Designing a minibinder against a Curtobacterium BON domain

Our target is a BON domain-containing protein from Curtobacterium.

Here is its sequence: MDTRAPHHEAPSTVRGRLLQAWSAERSLDASTLDATVRDGRVVLTGDVGCHSDRVTAVGLAEQAAPGLAVENRIVVRGYDCDPDETDAAVTARVTNGITLAVPTAAVAPRVLDHVVTLSGAVGSDADRRSVHAAAARCPGVHFVVDLLVVT

And here is the minibinder we start from: SKERLRRELKEFLIEIAEGKSGLSRRESAALSFVLAVMLDAVDRGESLEDIEELAEEVAEEYADEFGVDAEVLKRIVARILEKAR

Computed backbone of the complex, before any changes:
């Protein structure tokens, strides 16, 4: 496996590759994400809907900019959670979101304190990504644990 | 090996989701997040050393948001990694 690690790449080329990597990740809402590249470092800015998405965005940036120091300034939106929001309420919302996004998915989400665990089988990588994204964008979901298998 | 680590991570995540972890609610949620980050790193092909470093960084960074002790998370992670060697 050969990486396209920039040795002396222009900052704009590194930024472009990083933005492309973010936009290609269907589970990630990258609409506000940006990167500033200079002096051997990459500063990531913008916001995402959950902590899992922030980790994903940083991981993609590290892959796209090997050898550069990555400074994560991505903000996670909306995390003063409604203290009255129950696991059951979040579970119902996620189940509905998944059904709307992938009606044929036989996935039973489990919710524990705003962490959604997705398990079961889906028919394609595209379905897996759609189920994941549907869960991640639901209000009240802070983290997604994706244990789906593609059959 | 990384394949054994993948199996250990998935098994523990399922136990947590089923309420069988023996940990508090907040500890279970935090651990689920850390283990999921580790599992994703396994799928990306990262080395066990890099996965351990990542898990410790994530545990430190997010423990306060879950209201848990980062050292509890790190000890469990270390035990899982030892079982996977």
């Amino acid at each position: 496996m050969d990486t396209r690690a920039p040795h002396h790449e222009a900052p704009s080329t590194v930024r472009g590759r990083l933005l492309q990597a973010w936009s290609a990740e269907r589970s990630l809402d990258a609409s506000t994400l940006d990167a500033t590249v200079r002096d051997g470092r990459v500063v990531l800015t913008g916001d995402v809907g959950c902590h899992s998405d922030r980790v994903t965005a940083v991981g993609l940036a590290e892959q796209a900019a090997p050898g550069l120091a990555v400074e994560n300034r991505i903000v996670v939106r909306g995390y003063d959670c409604d203290p009255d929001e129950t696991d059951a309420a979040v579970t119902a919302r996620v189940t509905n979101g998944i059904t709307l996004a992938v009606p044929t998915a036989a996935v039973a989400p489990r919710v524990l304190d705003h962490v959604v665990t997705l398990s079961g089988a889906v028919g394609s990588d595209a379905d897996r990504r759609s189920v994941h994204a549907a869960a991640a964008r639901c209000p009240g979901v802070h983290f997604v644990v994706d244990l789906l298998v593609v059959t | 090996s990384k394949e054994r680590l993948r199996r250990e991570l998935k098994e523990f995540l399922i136990e947590i989701a089923e309420g069988k972890s023996g940990l508090s609610r907040r500890e279970s949620a935090a651990l689920s997040f850390v283990l999921a980050v580790m599992l994703d790193a396994v799928d990306r092909g990262e080395s066990l050393e890099d996965i351990e470093e990542l898990a410790e960084e994530v545990a430190e960074e997010y423990a306060d948001e879950f209201g848990v002790d980062a050292e509890v998370l790190k000890r469990i992670v270390a035990r899982i990694l030892e079982k996977a060697r």

Every structure and binding outcome you will meet is a computed prediction, and none has been measured in the lab.

We begin with L13V/A29H/E65H. Applied to the starting design, our template, this is predicted to disfavor binding. In the template, L13 rests against the target's V145 and L147, A29 grazes its L112, D113 and V115, and E65 hydrogen-bonds to its H51. The candidate cannot be placed reliably, so we have no new contacts to read, and we keep the template.

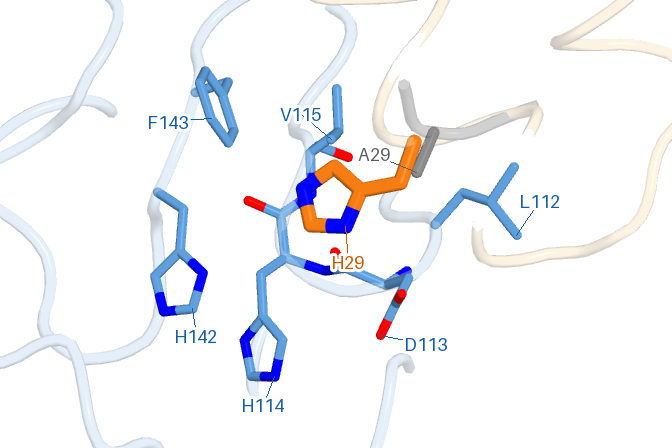
A29H, overlaid on the template's pose near L112, D113 and V115, with the old side chain gray, the new one orange and the target's residues blue. Throughout, dashed lines are the polar contacts of just the one model drawn; the text counts only contacts that most of the models share.

The Y62W candidate should bind less tightly than the template, according to the model. Y62, in the third helix, lies against the target's H51 and F143 and hydrogen-bonds to its R54. Tryptophan is larger and lacks the hydroxyl. Either difference could matter, but the new pose is too uncertain to tell.

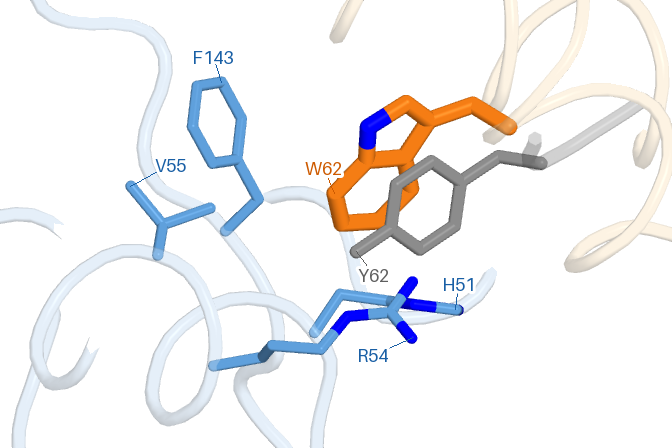
Y62W beside the target's H51, R54 and F143.

L13Y is predicted to leave the binder much less able to bind. This first-helix leucine meets a hydrophobic patch, the target's V145 and L147. With tyrosine, no dependable pose emerges, and I would infer that the patch suits leucine's shape better than a long ring with a polar tip.

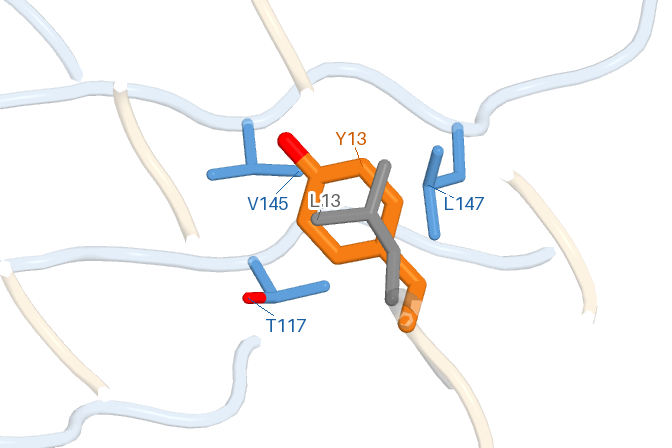
L13Y, overlaid on the template's pose near the target's V145 and L147.

For R44L/Y62W/E65K, the prediction is reduced affinity. R44 only brushes the target's Q63, while Y62 and E65 both engage its H51. The candidate's position is unresolved. Y62W already scores as a loss alone, so we learn little about its companions.

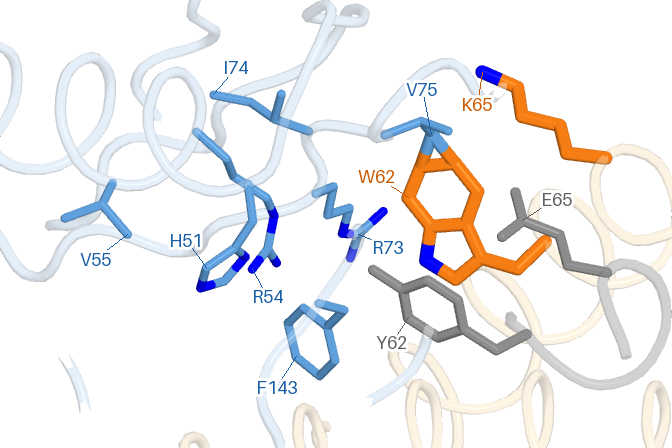
Y62W/E65K near the target's H51, R54 and F143.

Now we change the binder by L13V/R26N/F33W, and the model expects impaired binding. We have shortened the leucine at the target's V145 and L147, removed a positive charge near its D113, and enlarged the ring that meets its V55 and F143. With no trustworthy pose, we cannot separate these effects.

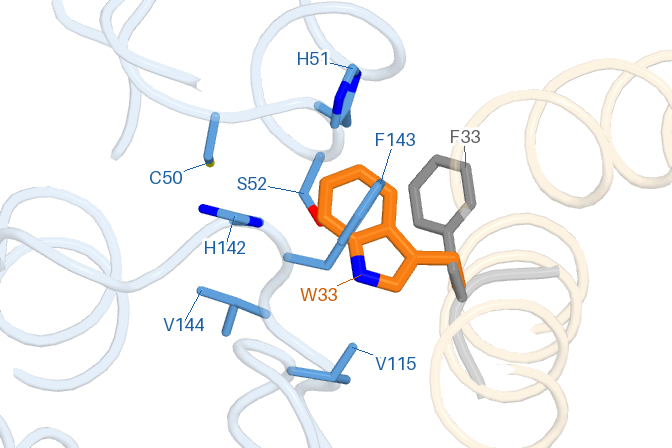
F33W, overlaid on the template's pose near the target's H51, V115 and F143.

The model says A17Y/E65S/F66V greatly weakens the interface. A17 hydrogen-bonds through its backbone to the target's R110, so a bulky tyrosine may be crowded there. Serine shortens the side chain that reaches the target's H51, and valine removes a ring from its V115 and F143. These remain guesses, because the candidate finds no clear placement.

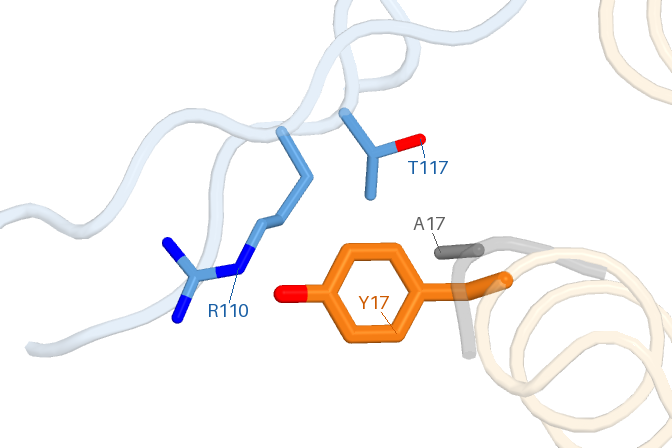
A17Y beside the target's R110 and T117.

Applied to the template, S28Q is predicted to disfavor binding. S28, in the second helix, makes only glancing contact with the target's L112, and with glutamine the pose becomes uncertain. So faint a contact does not explain the loss.

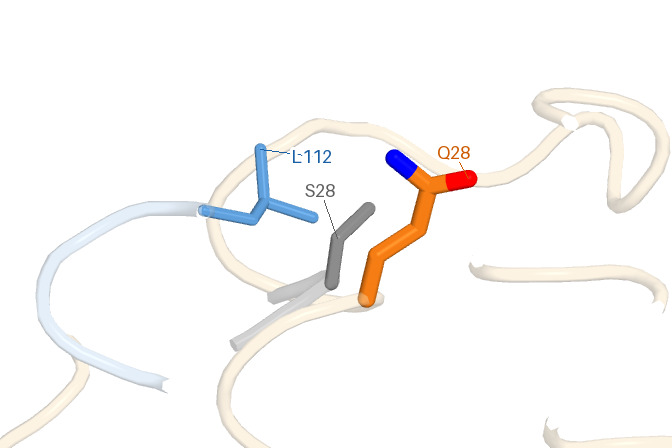
S28Q beside the target's L112.

The E18L/V37W/E65K candidate should, by prediction, bind far less tightly. It removes an acid near the target's R110, puts a large ring where valine meets the target's V55, and reverses the charge facing its H51. Any of these could hurt, and there is no reliable complex to tell us which.

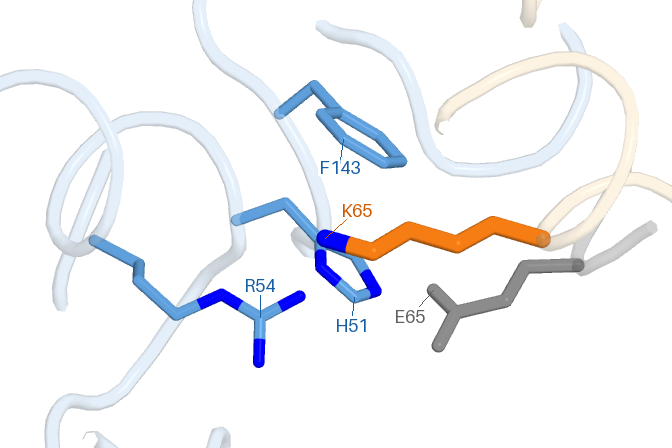
E65K, overlaid on the template's pose near the target's H51 and R54.

V37A/E65D/I76V is also thought to leave the binder much less able to bind. Here everything gets shorter: V37 at the target's V55, E65 at its H51, and I76, which has no consistent target contact. Lost reach is plausible, although the model cannot settle on a pose.

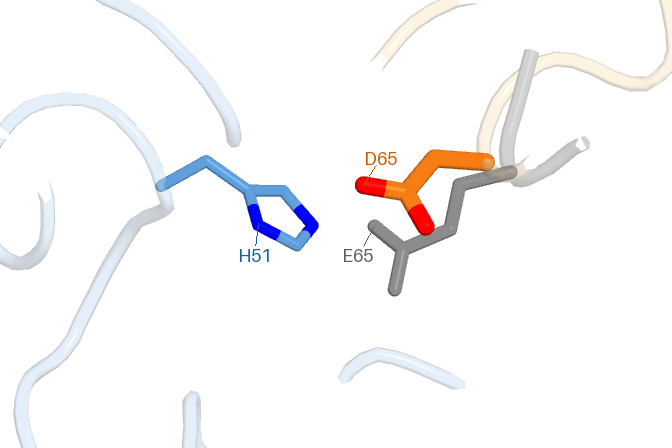
E65D, overlaid on the template's pose near the target's H51.

For A29V/S32F/E61D/F66N, the prediction is sharply reduced affinity. A29 and S32 both skim the target's V115, and both grow. F66 gives way to a polar residue beside the target's V115 and F143, while E61 has no stable partner. The placement is again doubtful, and no single substitution can take the blame.

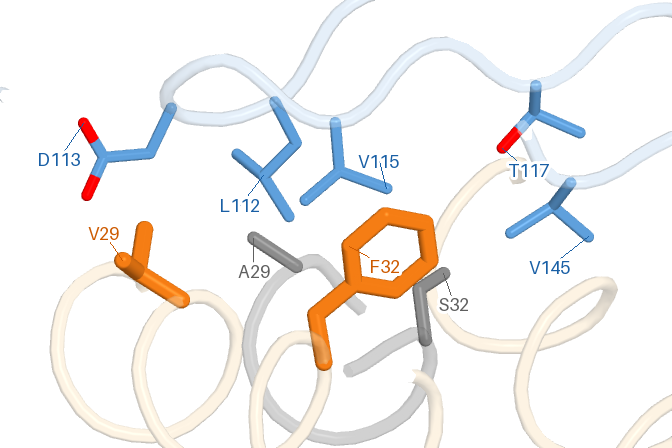
A29V/S32F near the target's L112, V115 and V145.

We change the binder by E18D/A29L/Y62Q/E65V, and severe impairment is expected. E18 and A29 have only faint contacts, but Y62 and E65 supply hydrogen bonds to the target's R54 and H51. Disturbing those may be the cost, though no credible pose is available to check. Our template is still the starting design.

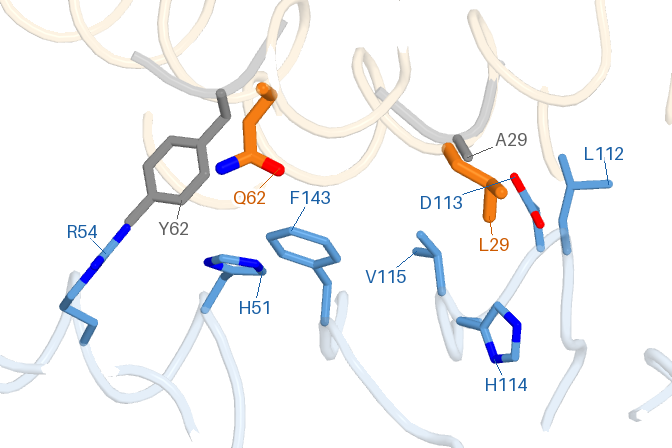
A29L/Y62Q, overlaid on the template's pose near the target's H51, R54, V115 and F143.

The model says K10R greatly strengthens the interface. K10, in the first helix, has no lasting contact with the target. Arginine hydrogen-bonds to the backbone of the target's L147 and also lies against that residue. The charge is unchanged, so the gain probably comes from arginine's reach and its flat group of hydrogen-bond donors. We carry K10R forward in a new template.

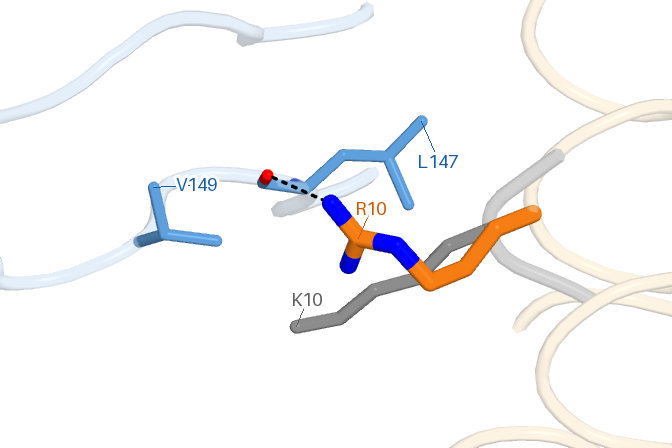
K10R beside the target's L147 and V149.

Applied to this template, S32I is predicted to disfavor binding strongly. Serine grazes the target's V115 and V145. Isoleucine does the same and brushes its L112 too, without nestling against any of them. The added bulk buys no firm packing here, but the contacts do not account for so large a loss.

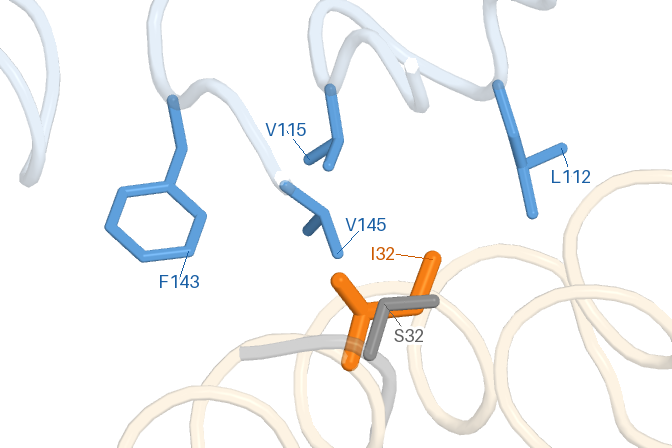
S32I near the target's L112, V115 and V145.

The A36M candidate should bind far less tightly, the model suggests. Alanine, in the second helix, already sits against the target's F143 and V145. Methionine keeps those partners, and the binder's F33 even gains contact with the target's H51. Perhaps the longer side chain keeps the helix from seating closely. We stay with alanine.

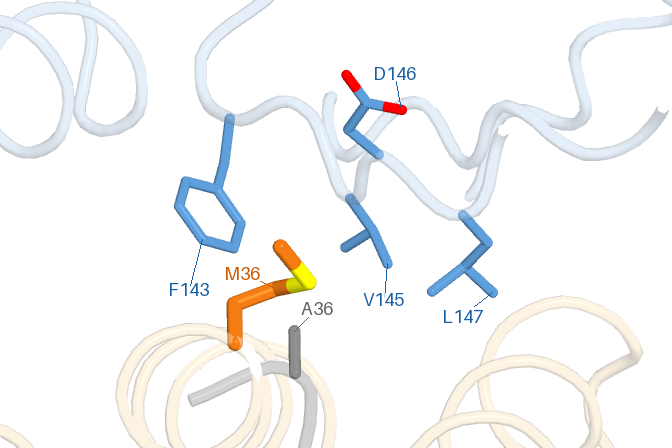
A36M beside the target's F143 and V145.

L13R/E18R/F33M/E65D is predicted to leave the binder much less able to bind. Look at what the template has: L13 on the target's hydrophobic V145 and L147, E18 against its R110, F33 on its F143, and E65 now in a salt bridge with its R54. A charge on the hydrophobic patch and arginine facing arginine both seem unfavorable, but the pose is too unsure to confirm either.

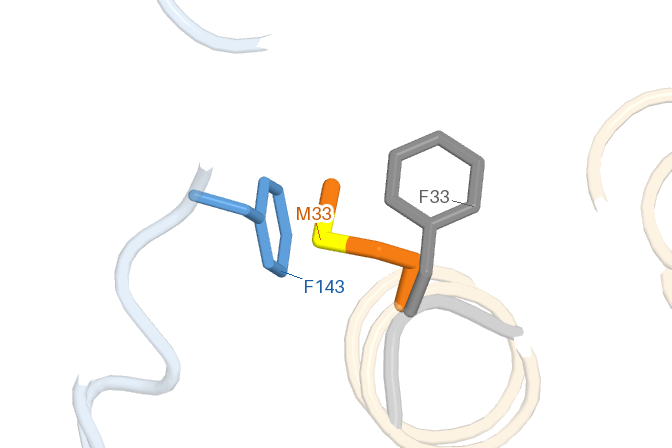
F33M, overlaid on the template's pose near the target's F143.

For R25K, the prediction is reduced affinity. R25, in the second helix, forms salt bridges with the target's D87 and D113. Lysine lies against the target's L112 and D113, but keeps only the bridge to D87. New contacts elsewhere, including a salt bridge from the binder's E61 to the target's R54, do not compensate. Arginine's broad head is probably better at spanning both acids.

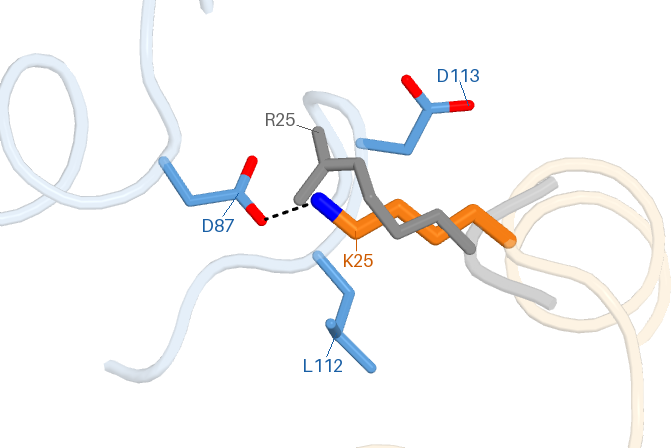
R25K with the target's D87, L112 and D113.

We change the binder by I14V, and the model expects impairment. I14, in the first helix, presses against the target's L147, whereas valine, one carbon smaller, scarcely reaches it. This position seems to need the longer hydrophobic side chain.

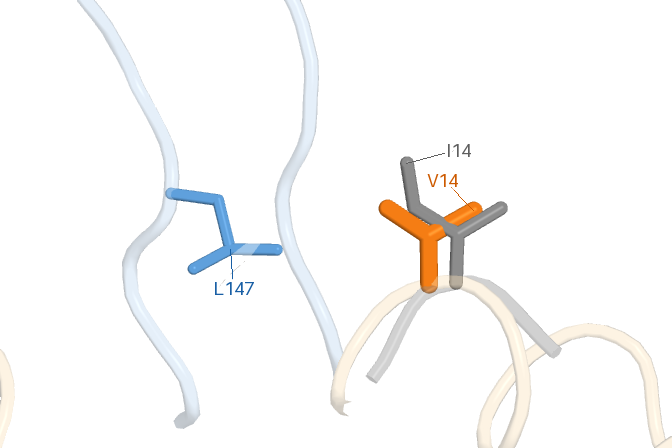
I14V beside the target's L147.

The model says E18D/F33Y/F66H strengthens the interface. E18 merely rests against the target's R110, while D18 forms a salt bridge with it. Y33 keeps the contact with the target's F143, and position 66 has no steady partner in the template or the candidate. The binder also shifts, gaining a backbone hydrogen bond from A17 to the target's R110 and a salt bridge from R26 to its D113. The new charge pairs may explain the gain, but no substitution is isolated. All three join the template.

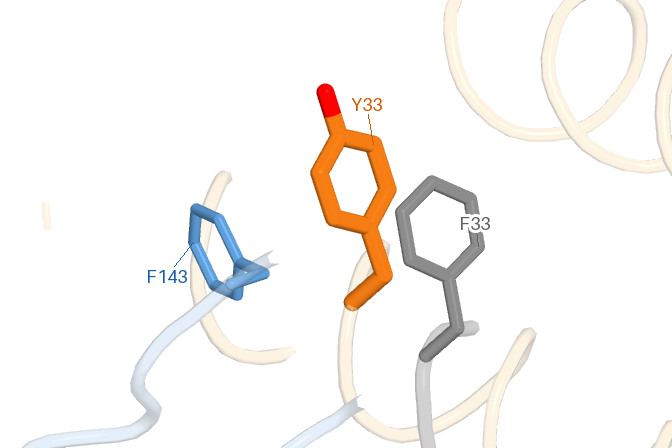
F33Y beside the target's F143.

Applied to that template, I14L/A29V/S32I/I51V is predicted to favor binding. I14 has loosened from the target's L147, and leucine restores the contact. Position 29 moves from the target's V115 to its L112 and D113, while I32 settles onto V115, which serine only skimmed. Position 51 has no regular target contact either way. As the pose shifts, Y33 also reaches the target's V115, while R26 loses its salt bridge and A36 leaves the target's V145.

Remember that S32I alone was a large predicted loss, and that A29V appeared in a losing combination. Their value may depend on their neighbors and the pose, so the credit belongs to the set, and we keep all four.

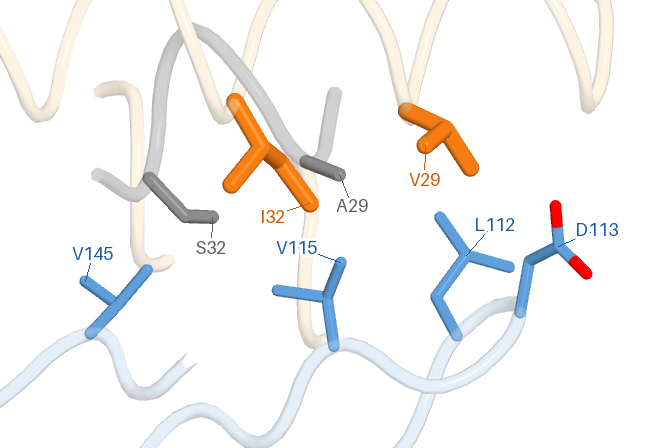
A29V/S32I near the target's L112, D113 and V115.

That gives our best design, K10R/I14L/E18D/A29V/S32I/F33Y/I51V/F66H, with a confidently modelled interface and far better predicted binding than the start.

Here is its sequence: SKERLRRELREFLLEIADGKSGLSRRESVALIYVLAVMLDAVDRGESLEDVEELAEEVAEEYADEHGVDAEVLKRIVARILEKAR

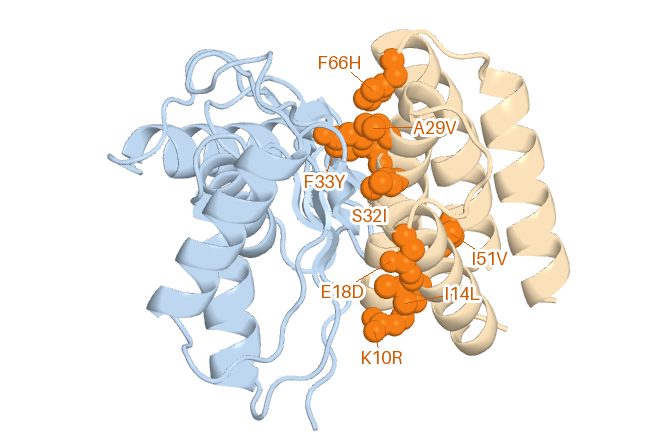
The final complex, with the target pale blue, the binder pale orange and side chains that differ from the start as orange spheres.

So what does this target want? The predictions favor a binder whose first two helices cover the hydrophobic faces of its strands, with charged side chains alongside. On the first helix, they favor arginine at 10 for the backbone of the target's L147, our clearest single gain, and leucine-sized side chains at 13 and 14 for its V145 and L147. A small alanine at 17 lies against the target's R110 and T117, and aspartate at 18 pairs with that R110.

On the second helix, they favor arginine at 25, bridging the target's D87 and D113. Valine at 29 and isoleucine at 32, introduced as part of a set, cover the target's L112 and V115. An aromatic ring at 33 and alanine at 36 meet its F143.

The predictions argue against tyrosine at 13, valine at 14, lysine at 25, glutamine at 28, methionine at 36, tryptophan at 62, and isoleucine at 32 introduced alone. Above all, they favor fit over bulk, with each side chain judged in the company of its neighbors.